Engineer: The target is the regulatory protein GemA from Cardiobacterium: MYIGNQTARIHIGKARLGMDDDTYRAFLQRLTGKSSSKDMSTGQRARVLMEMTRLGAFKDARRPLTRQQRACLGKWYDLRKRGIVQSKDKSSFNRYIKRHFGKNNLADLADDETNKLYNMLEGWLQGATESA

The starting design is a 94-residue minibinder: SEEYEEIIEEIEKLIEKIFKAIEKLIYSLFDIADAVRAILSSKKTSKEEKKELKEIIDILEEIILILANFYKHPDFRDFLYEVLMEIFEELIEQ

Computed backbone of the complex, before any changes:
Amino acid sequence: MYIGNQTARIHIGKARLGMDDDTYRAFLQRLTGKSSSKDMSTGQRARVLMEMTRLGAFKDARRPLTRQQRACLGKWYDLRKRGIVQSKDKSSFNRYIKRHFGKNNLADLADDETNKLYNMLEGWLQGATESA
Amino acid sequence: SEEYEEIIEEIEKLIEKIFKAIEKLIYSLFDIADAVRAILSSKKTSKEEKKELKEIIDILEEIILILANFYKHPDFRDFLYEVLMEIFEELIEQ
């Protein structure tokens, strides 16, 4: 993570959390012993960004899939097991999602997009089953 | 498909535990770096020791960055899914 990218991202996080300058400086001091992001090491800035993510400033990419997202993933593995989809890795599912929704992965889909994906996969599975 | 949904739920639980373990490791490395910085600031620490301690801090911060970037990367979650799905499929066949 570059110094410029980290510093800019910390300032975005400050704004998103609604921190005034005094609150922000106290927050930085508590986590790192420094009152300005420019004075921090790269590791100290990473610590600040991790804490800002916990507080809700940034999307946590480690969050579990929703129930409907898991249902979509289950349909994909079922298609793969049946040989309807030839890829053995999740990266082909990510390419399918990117092609149809413009999103990089399943976790990025909105609820309406996830429901649409589920119906697409169910239709695909049903169509292939009728051919057999 | 219902079988896959149950497996996926278990995989999600395991991934959560793995992420929490990695996060705990990262915070432990922050604590170690803080302890080294405290030694670095001590009057008892010689000039030569301070130089070595600064190098240790640099190494710790490099490890922290590698772990923090690695565990945030979407490809890591996808990798864990494929590994864990393979394991669960093997267990079902037994």

Where do they meet?

Analyst: The binder's three helices cover a site running from the target's Ser41, Arg47 and Met50, through its Arg62 loop, to Tyr77 and Lys90. Every structure and outcome here is a computed prediction rather than a measurement.

Engineer: Say what Y27F+R37M does to the interaction.

Analyst: Nothing notable; the predicted interaction holds. In helix 1, Phe27 keeps the target's Met50 and adds Ala46 and Arg47, while Met37 reaches its Thr42. Binder Asp34 loses its salt bridge to Arg47, perhaps offsetting those gains.

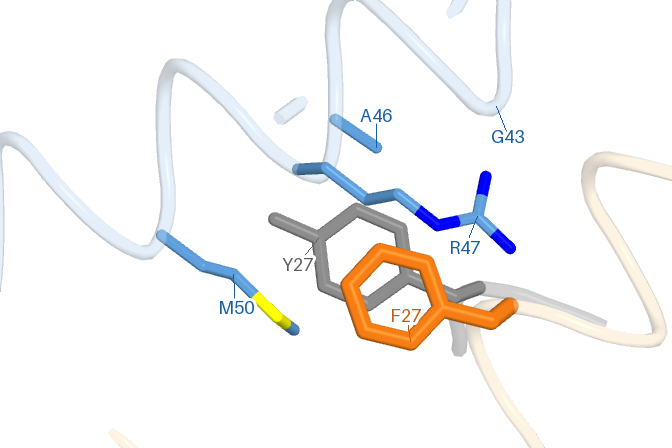
Y27F by target Ala46, Arg47 and Met50, with the old binder overlaid on the new pose: old side chain gray, new orange, target blue. In every panel, a dashed line is a polar contact in that particular model; the text counts only contacts that most of the models share.

Engineer: Would you expect F19Y to loosen the binder's hold?

Analyst: No, the modelled hold is unchanged. With or without the hydroxyl, this helix 1 ring rests against target Arg62.

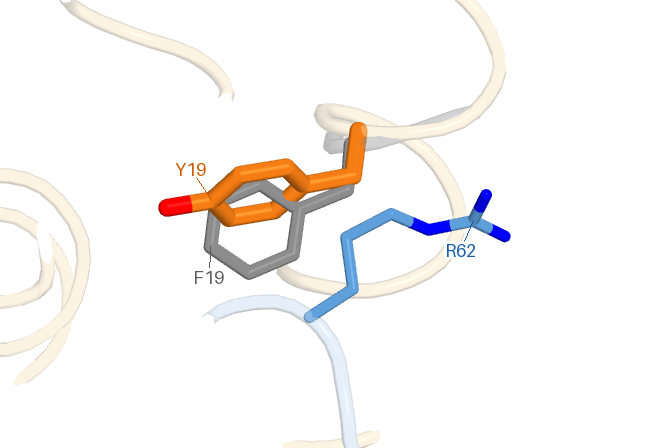
F19Y beside target Arg62.

Engineer: Does R37S give the target a stronger partner?

Analyst: No, an equivalent one is predicted. Binder Arg37 only grazes target Ser41 and Gln44, so serine, which makes no lasting contact, probably sacrifices little.

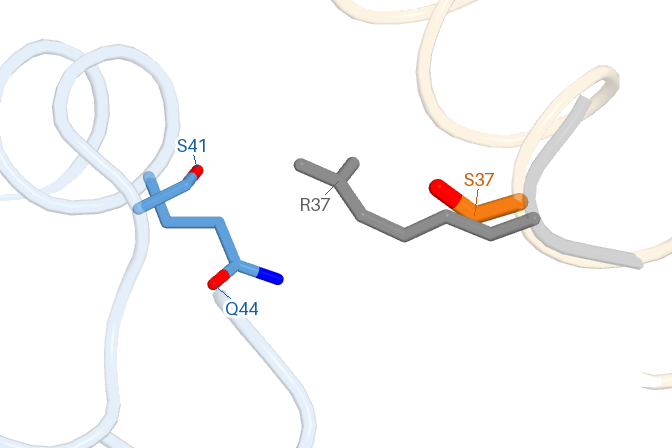
R37S near target Ser41 and Gln44.

Engineer: Does the E16R+M85D mutant retain, exceed or fall short of baseline binding?

Analyst: It falls far short in the prediction, with no reliable placement. Binder Glu16 lay near target Arg62, and Met85 against target Tyr77. Charge repulsion or a carboxylate in a nonpolar contact could be responsible.

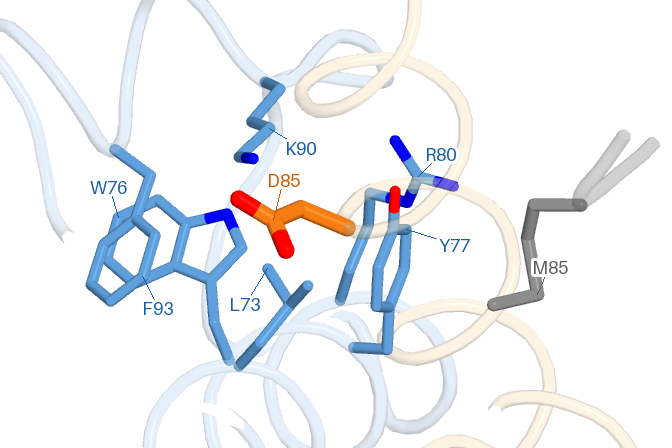
M85D overlaid on the earlier pose, near target Leu73, Tyr77 and Arg80.

Engineer: What does E61D+N69D+R77Q do to the interaction?

Analyst: It tightens the predicted interaction greatly and becomes the baseline. In helix 2, Asp61 keeps the hydrogen bond to target Ser41 and adds one to Gly43's backbone, while Asp69 settles against target Met1. In helix 3, Gln77 bonds to the target's Arg62 loop, as arginine did. Less positive charge may suit this basic site, though no edit can be credited alone.

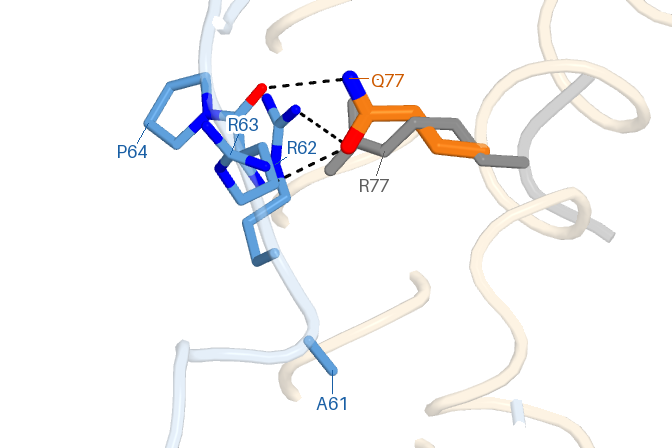
R77Q beside target Arg62 and Arg63.

Engineer: Would you expect E12R+A68K+M85Q to loosen the hold?

Analyst: Yes, sharply, and no dependable pose is predicted. Binder Glu12 formed a salt bridge with target Arg62, which arginine may repel. Lys68 adds more positive charge to the binder, and Gln85 makes a nonpolar contact polar. Any could contribute.

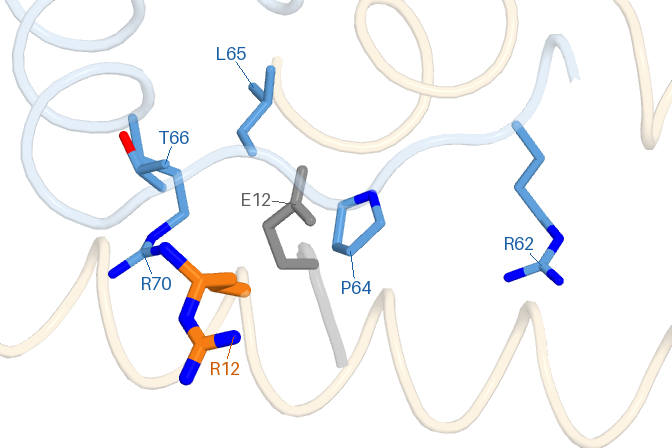
E12R near target Arg62, Leu65 and Arg70.

Engineer: Does E12Q alone make a stronger partner?

Analyst: No, a weaker one is predicted. Glutamine touches target Pro64 and Arg70 but gives up the Arg62 salt bridge and the hydrogen bond to target Leu65's backbone. Those links apparently help secure the loop in this baseline.

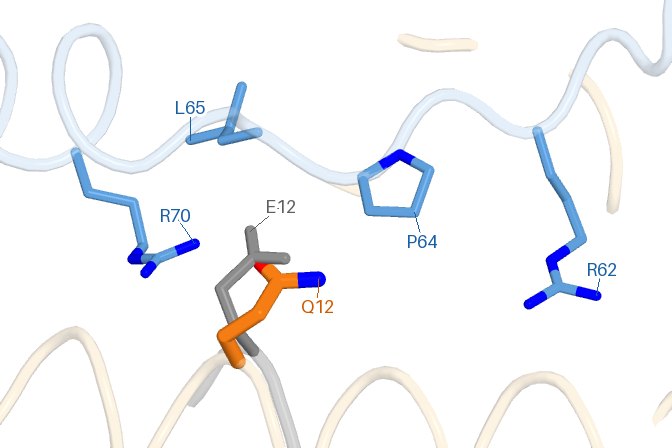
E12Q among target Arg62, Pro64, Leu65 and Arg70.

Engineer: Determine how F30V+R37K compares with the baseline.

Analyst: Its predicted binding falls far short. Binder Phe30 spanned target Arg47 and Met50, and the smaller valine loses Met50. Binder Arg37 now hydrogen-bonds to target Ser41, which lysine merely brushes. The salt bridge to target Arg47 also goes, and either edit may be responsible.

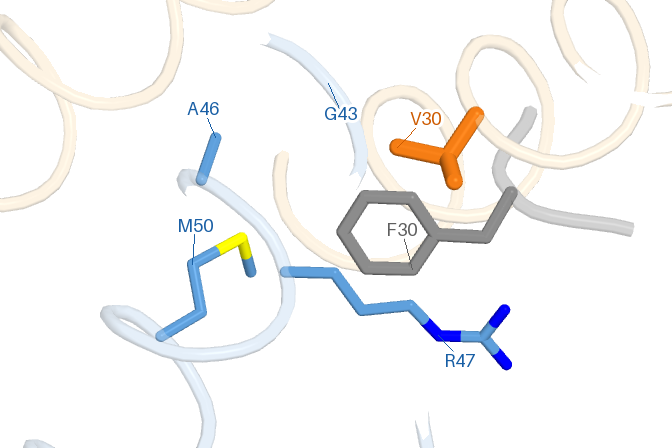
F30V near target Gly43, Arg47 and Met50.

Engineer: Say what E12S+K72L does to the interaction.

Analyst: It tightens the modelled interaction, and both edits carry forward. Lys72 in helix 2 touched target Ala61; leucine nestles among the target's Tyr2, Ile3, Leu49, Met50 and Thr53. That largely nonpolar packing plausibly outweighs the loop bonds lost with Ser12. Binder Glu9 also gains a salt bridge to target Arg70.

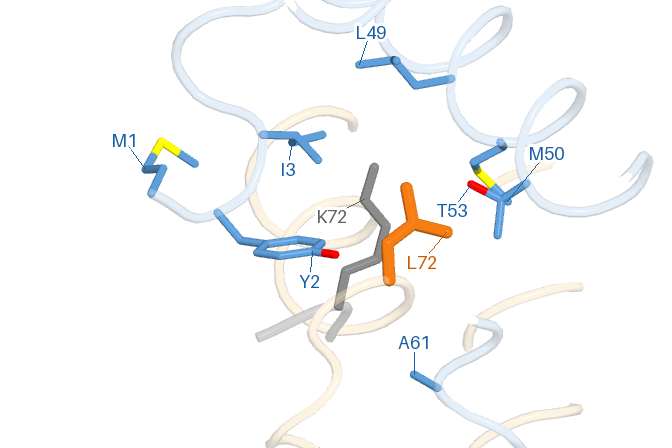
K72L among target Tyr2, Ile3, Leu49, Met50 and Thr53.

Engineer: Would you expect Y4M+E16W to loosen the hold?

Analyst: No, the expected hold is unchanged. In helix 1, Met4 keeps tyrosine's contacts with target Gly74, Tyr77 and Asp78 but loses Lys81, while Trp16 picks up target Pro64.

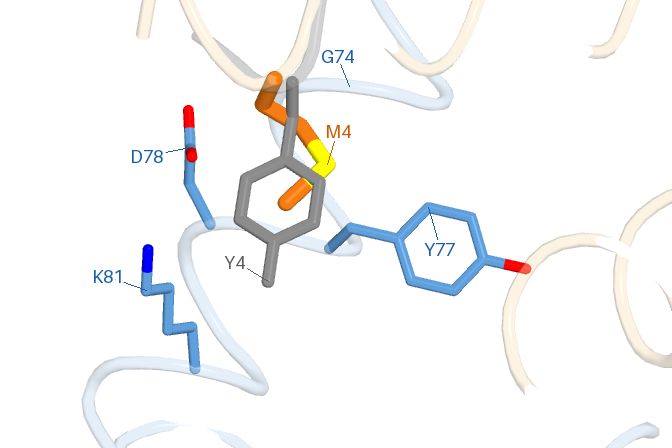
Y4M by target Gly74, Tyr77, Asp78 and Lys81.

Engineer: Does F30N+L72Y give the target a stronger partner?

Analyst: No, a weaker one is predicted. Binder Asn30 trades packing against target Arg47 and Met50 for a bond to Gly43's backbone. Binder Tyr72 loses target Ile3, Leu49 and Thr53, and binder Asp69 loses its backbone bonds. Poorer nonpolar fit at either edited position could explain it.

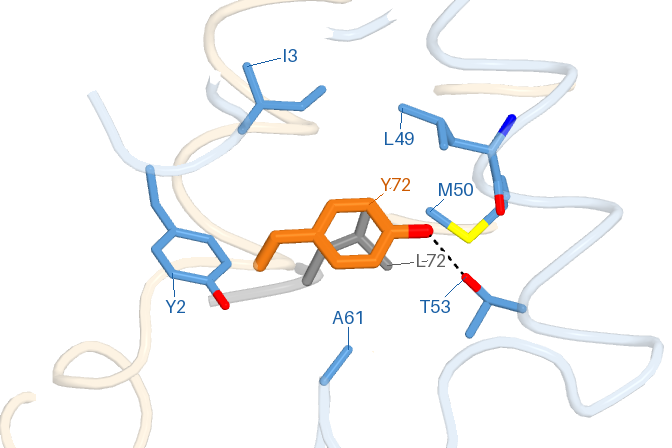
L72Y near target Tyr2, Ile3, Met50 and Ala61.

Engineer: Does Y81V retain, exceed or fall short of baseline binding?

Analyst: It is predicted to retain it. This helix 3 position exchanges target Leu65 and Leu73 for Tyr77, suggesting that a smaller nonpolar group can serve.

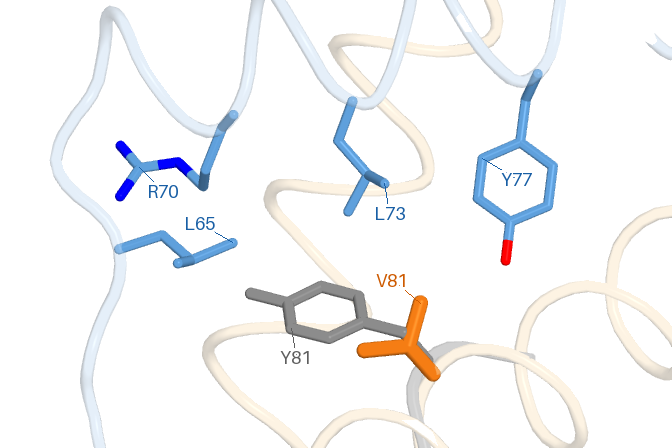
Y81V near target Leu65, Leu73 and Tyr77.

Engineer: What does E82N do to the interaction?

Analyst: Nothing notable in the prediction. Asparagine, in helix 3, keeps the hydrogen bond to target Tyr77 but drops the Arg80 salt bridge, so that charge seems dispensable.

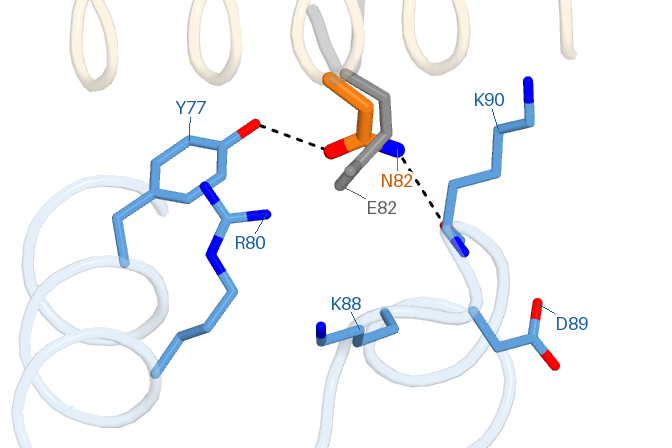
E82N by target Tyr77, Arg80 and Lys90.

Engineer: Would you expect I26K+H73P+E82Q to loosen the hold?

Analyst: Yes, the modelled hold loosens greatly. The binder's Lys26 brings charge against target Met50, its loop residue 73 shifts from target Tyr2 to Arg62, and its Gln82 swaps target Tyr77 and Arg80 for Lys90's backbone. Their effects cannot be separated.

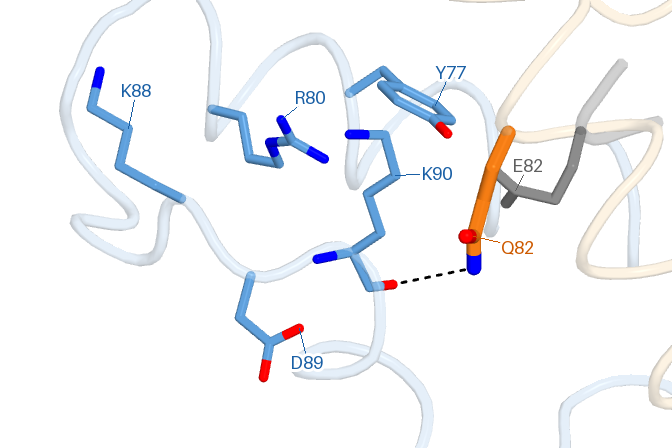
E82Q by target Tyr77, Arg80 and Lys90.

Engineer: Is the L72Y+E82Q mutant a stronger partner?

Analyst: No, a far weaker one is predicted. Binder Tyr72 keeps target Met50 and Thr53 but loses Tyr2, Ile3 and Leu49, perhaps through its bulk. Binder Gln82 again lacks the bond to target Tyr77 that asparagine preserved. Neither edit appears alone, so both remain suspects.

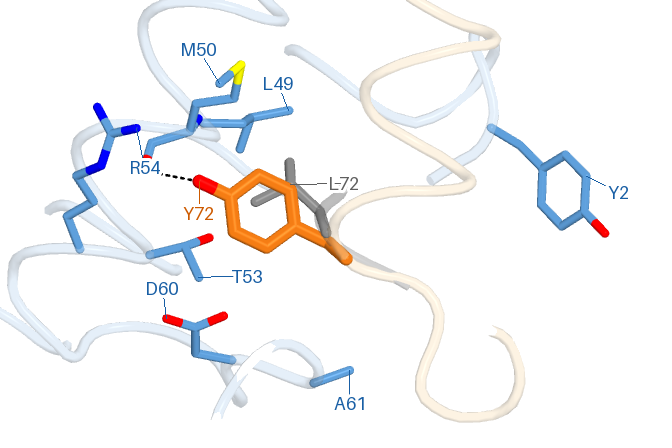
L72Y near target Tyr2, Leu49, Met50 and Thr53.

Engineer: Determine how H73R+E89Q compares with the baseline.

Analyst: It retains the computed binding. Arginine in the binder's loop leans on target Tyr2 as histidine did, and binder Glu89 had only a glancing contact with target Lys81 to lose.

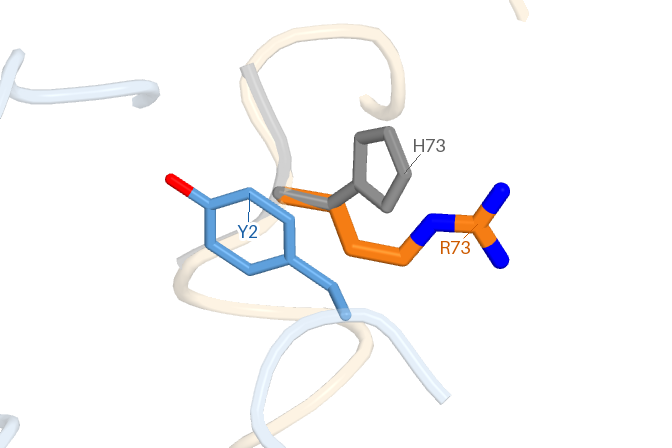
H73R beside target Tyr2.

Engineer: Say what F19Y does on the current baseline.

Analyst: It tightens the predicted interaction and is kept. The ring still lies against target Arg62, which gains hydrogen bonds with binder Gln77 and the Leu72 backbone while leaving binder Tyr71. The same edit was neutral earlier, so its value seems to depend on the intervening changes.

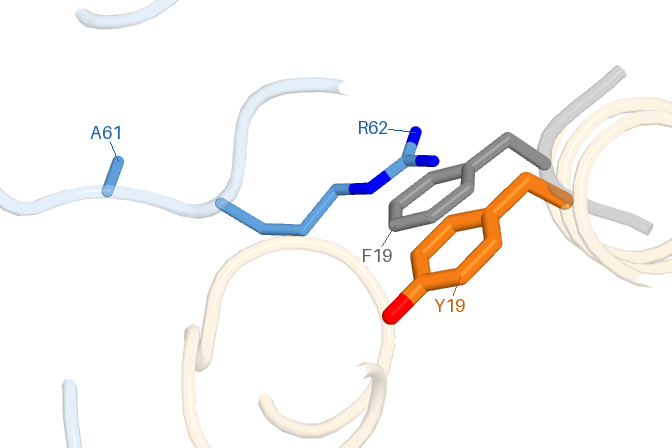
F19Y beside target Ala61 and Arg62.

Engineer: Would you expect A68E+D69E to loosen the hold?

Analyst: Yes, a large loosening is predicted. Binder Ala68 touched target Met50; glutamate bonds to target Gln6 but puts charge beside Ala46 and Leu49. Binder Glu69 loses aspartate's hydrogen bonds to the backbone of target Tyr2 and Ile3, possibly because it is too long. Either change could be costly.

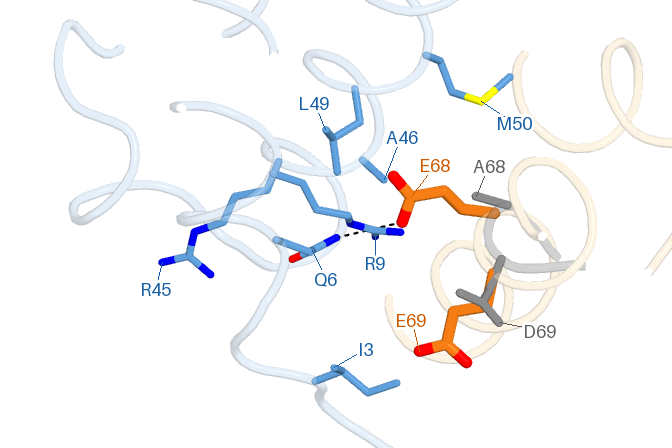
A68E+D69E near target Ile3, Gln6, Ala46, Leu49 and Met50.

Engineer: Which design is best overall?

Analyst: The one carrying E12S+F19Y+E61D+N69D+K72L+R77Q. Its predicted binding is far better than the start's, and its interface is modelled with confidence: SEEYEEIIEEISKLIEKIYKAIEKLIYSLFDIADAVRAILSSKKTSKEEKKELKEIIDILDEIILILADFYLHPDFQDFLYEVLMEIFEELIEQ

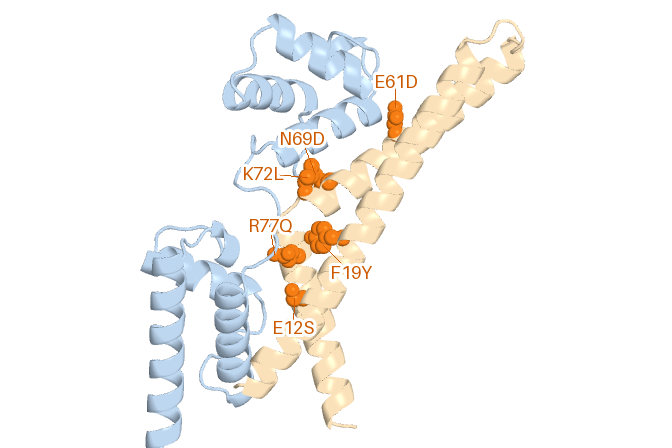
The final complex, with the target pale blue, the binder pale orange and the changed side chains as orange spheres.

Engineer: What does this target want from a binder?

Analyst: The predictions favor nonpolar side chains around target Met50 and Ile3: leucine at binder position 72, phenylalanine at 30, isoleucine at 26 and alanine at 68. Nearby they favor short acids, with binder Asp61 bonding to target Ser41 and Gly43, and binder Asp69 to the target's N-terminal backbone. The target's Arg62 loop suits binder Tyr19 and Gln77, while its Tyr77 suits methionine at 85 and a hydrogen-bonding glutamate or asparagine at 82.

They disfavor positive charge at binder positions 12, 16 and 26, either charge at 68, polar replacements at 85, smaller residues at 30, glutamate at 69, tyrosine at 72 and glutamine at 12 or 82. Most of these preferences come from combined edits, so each position's share remains an inference.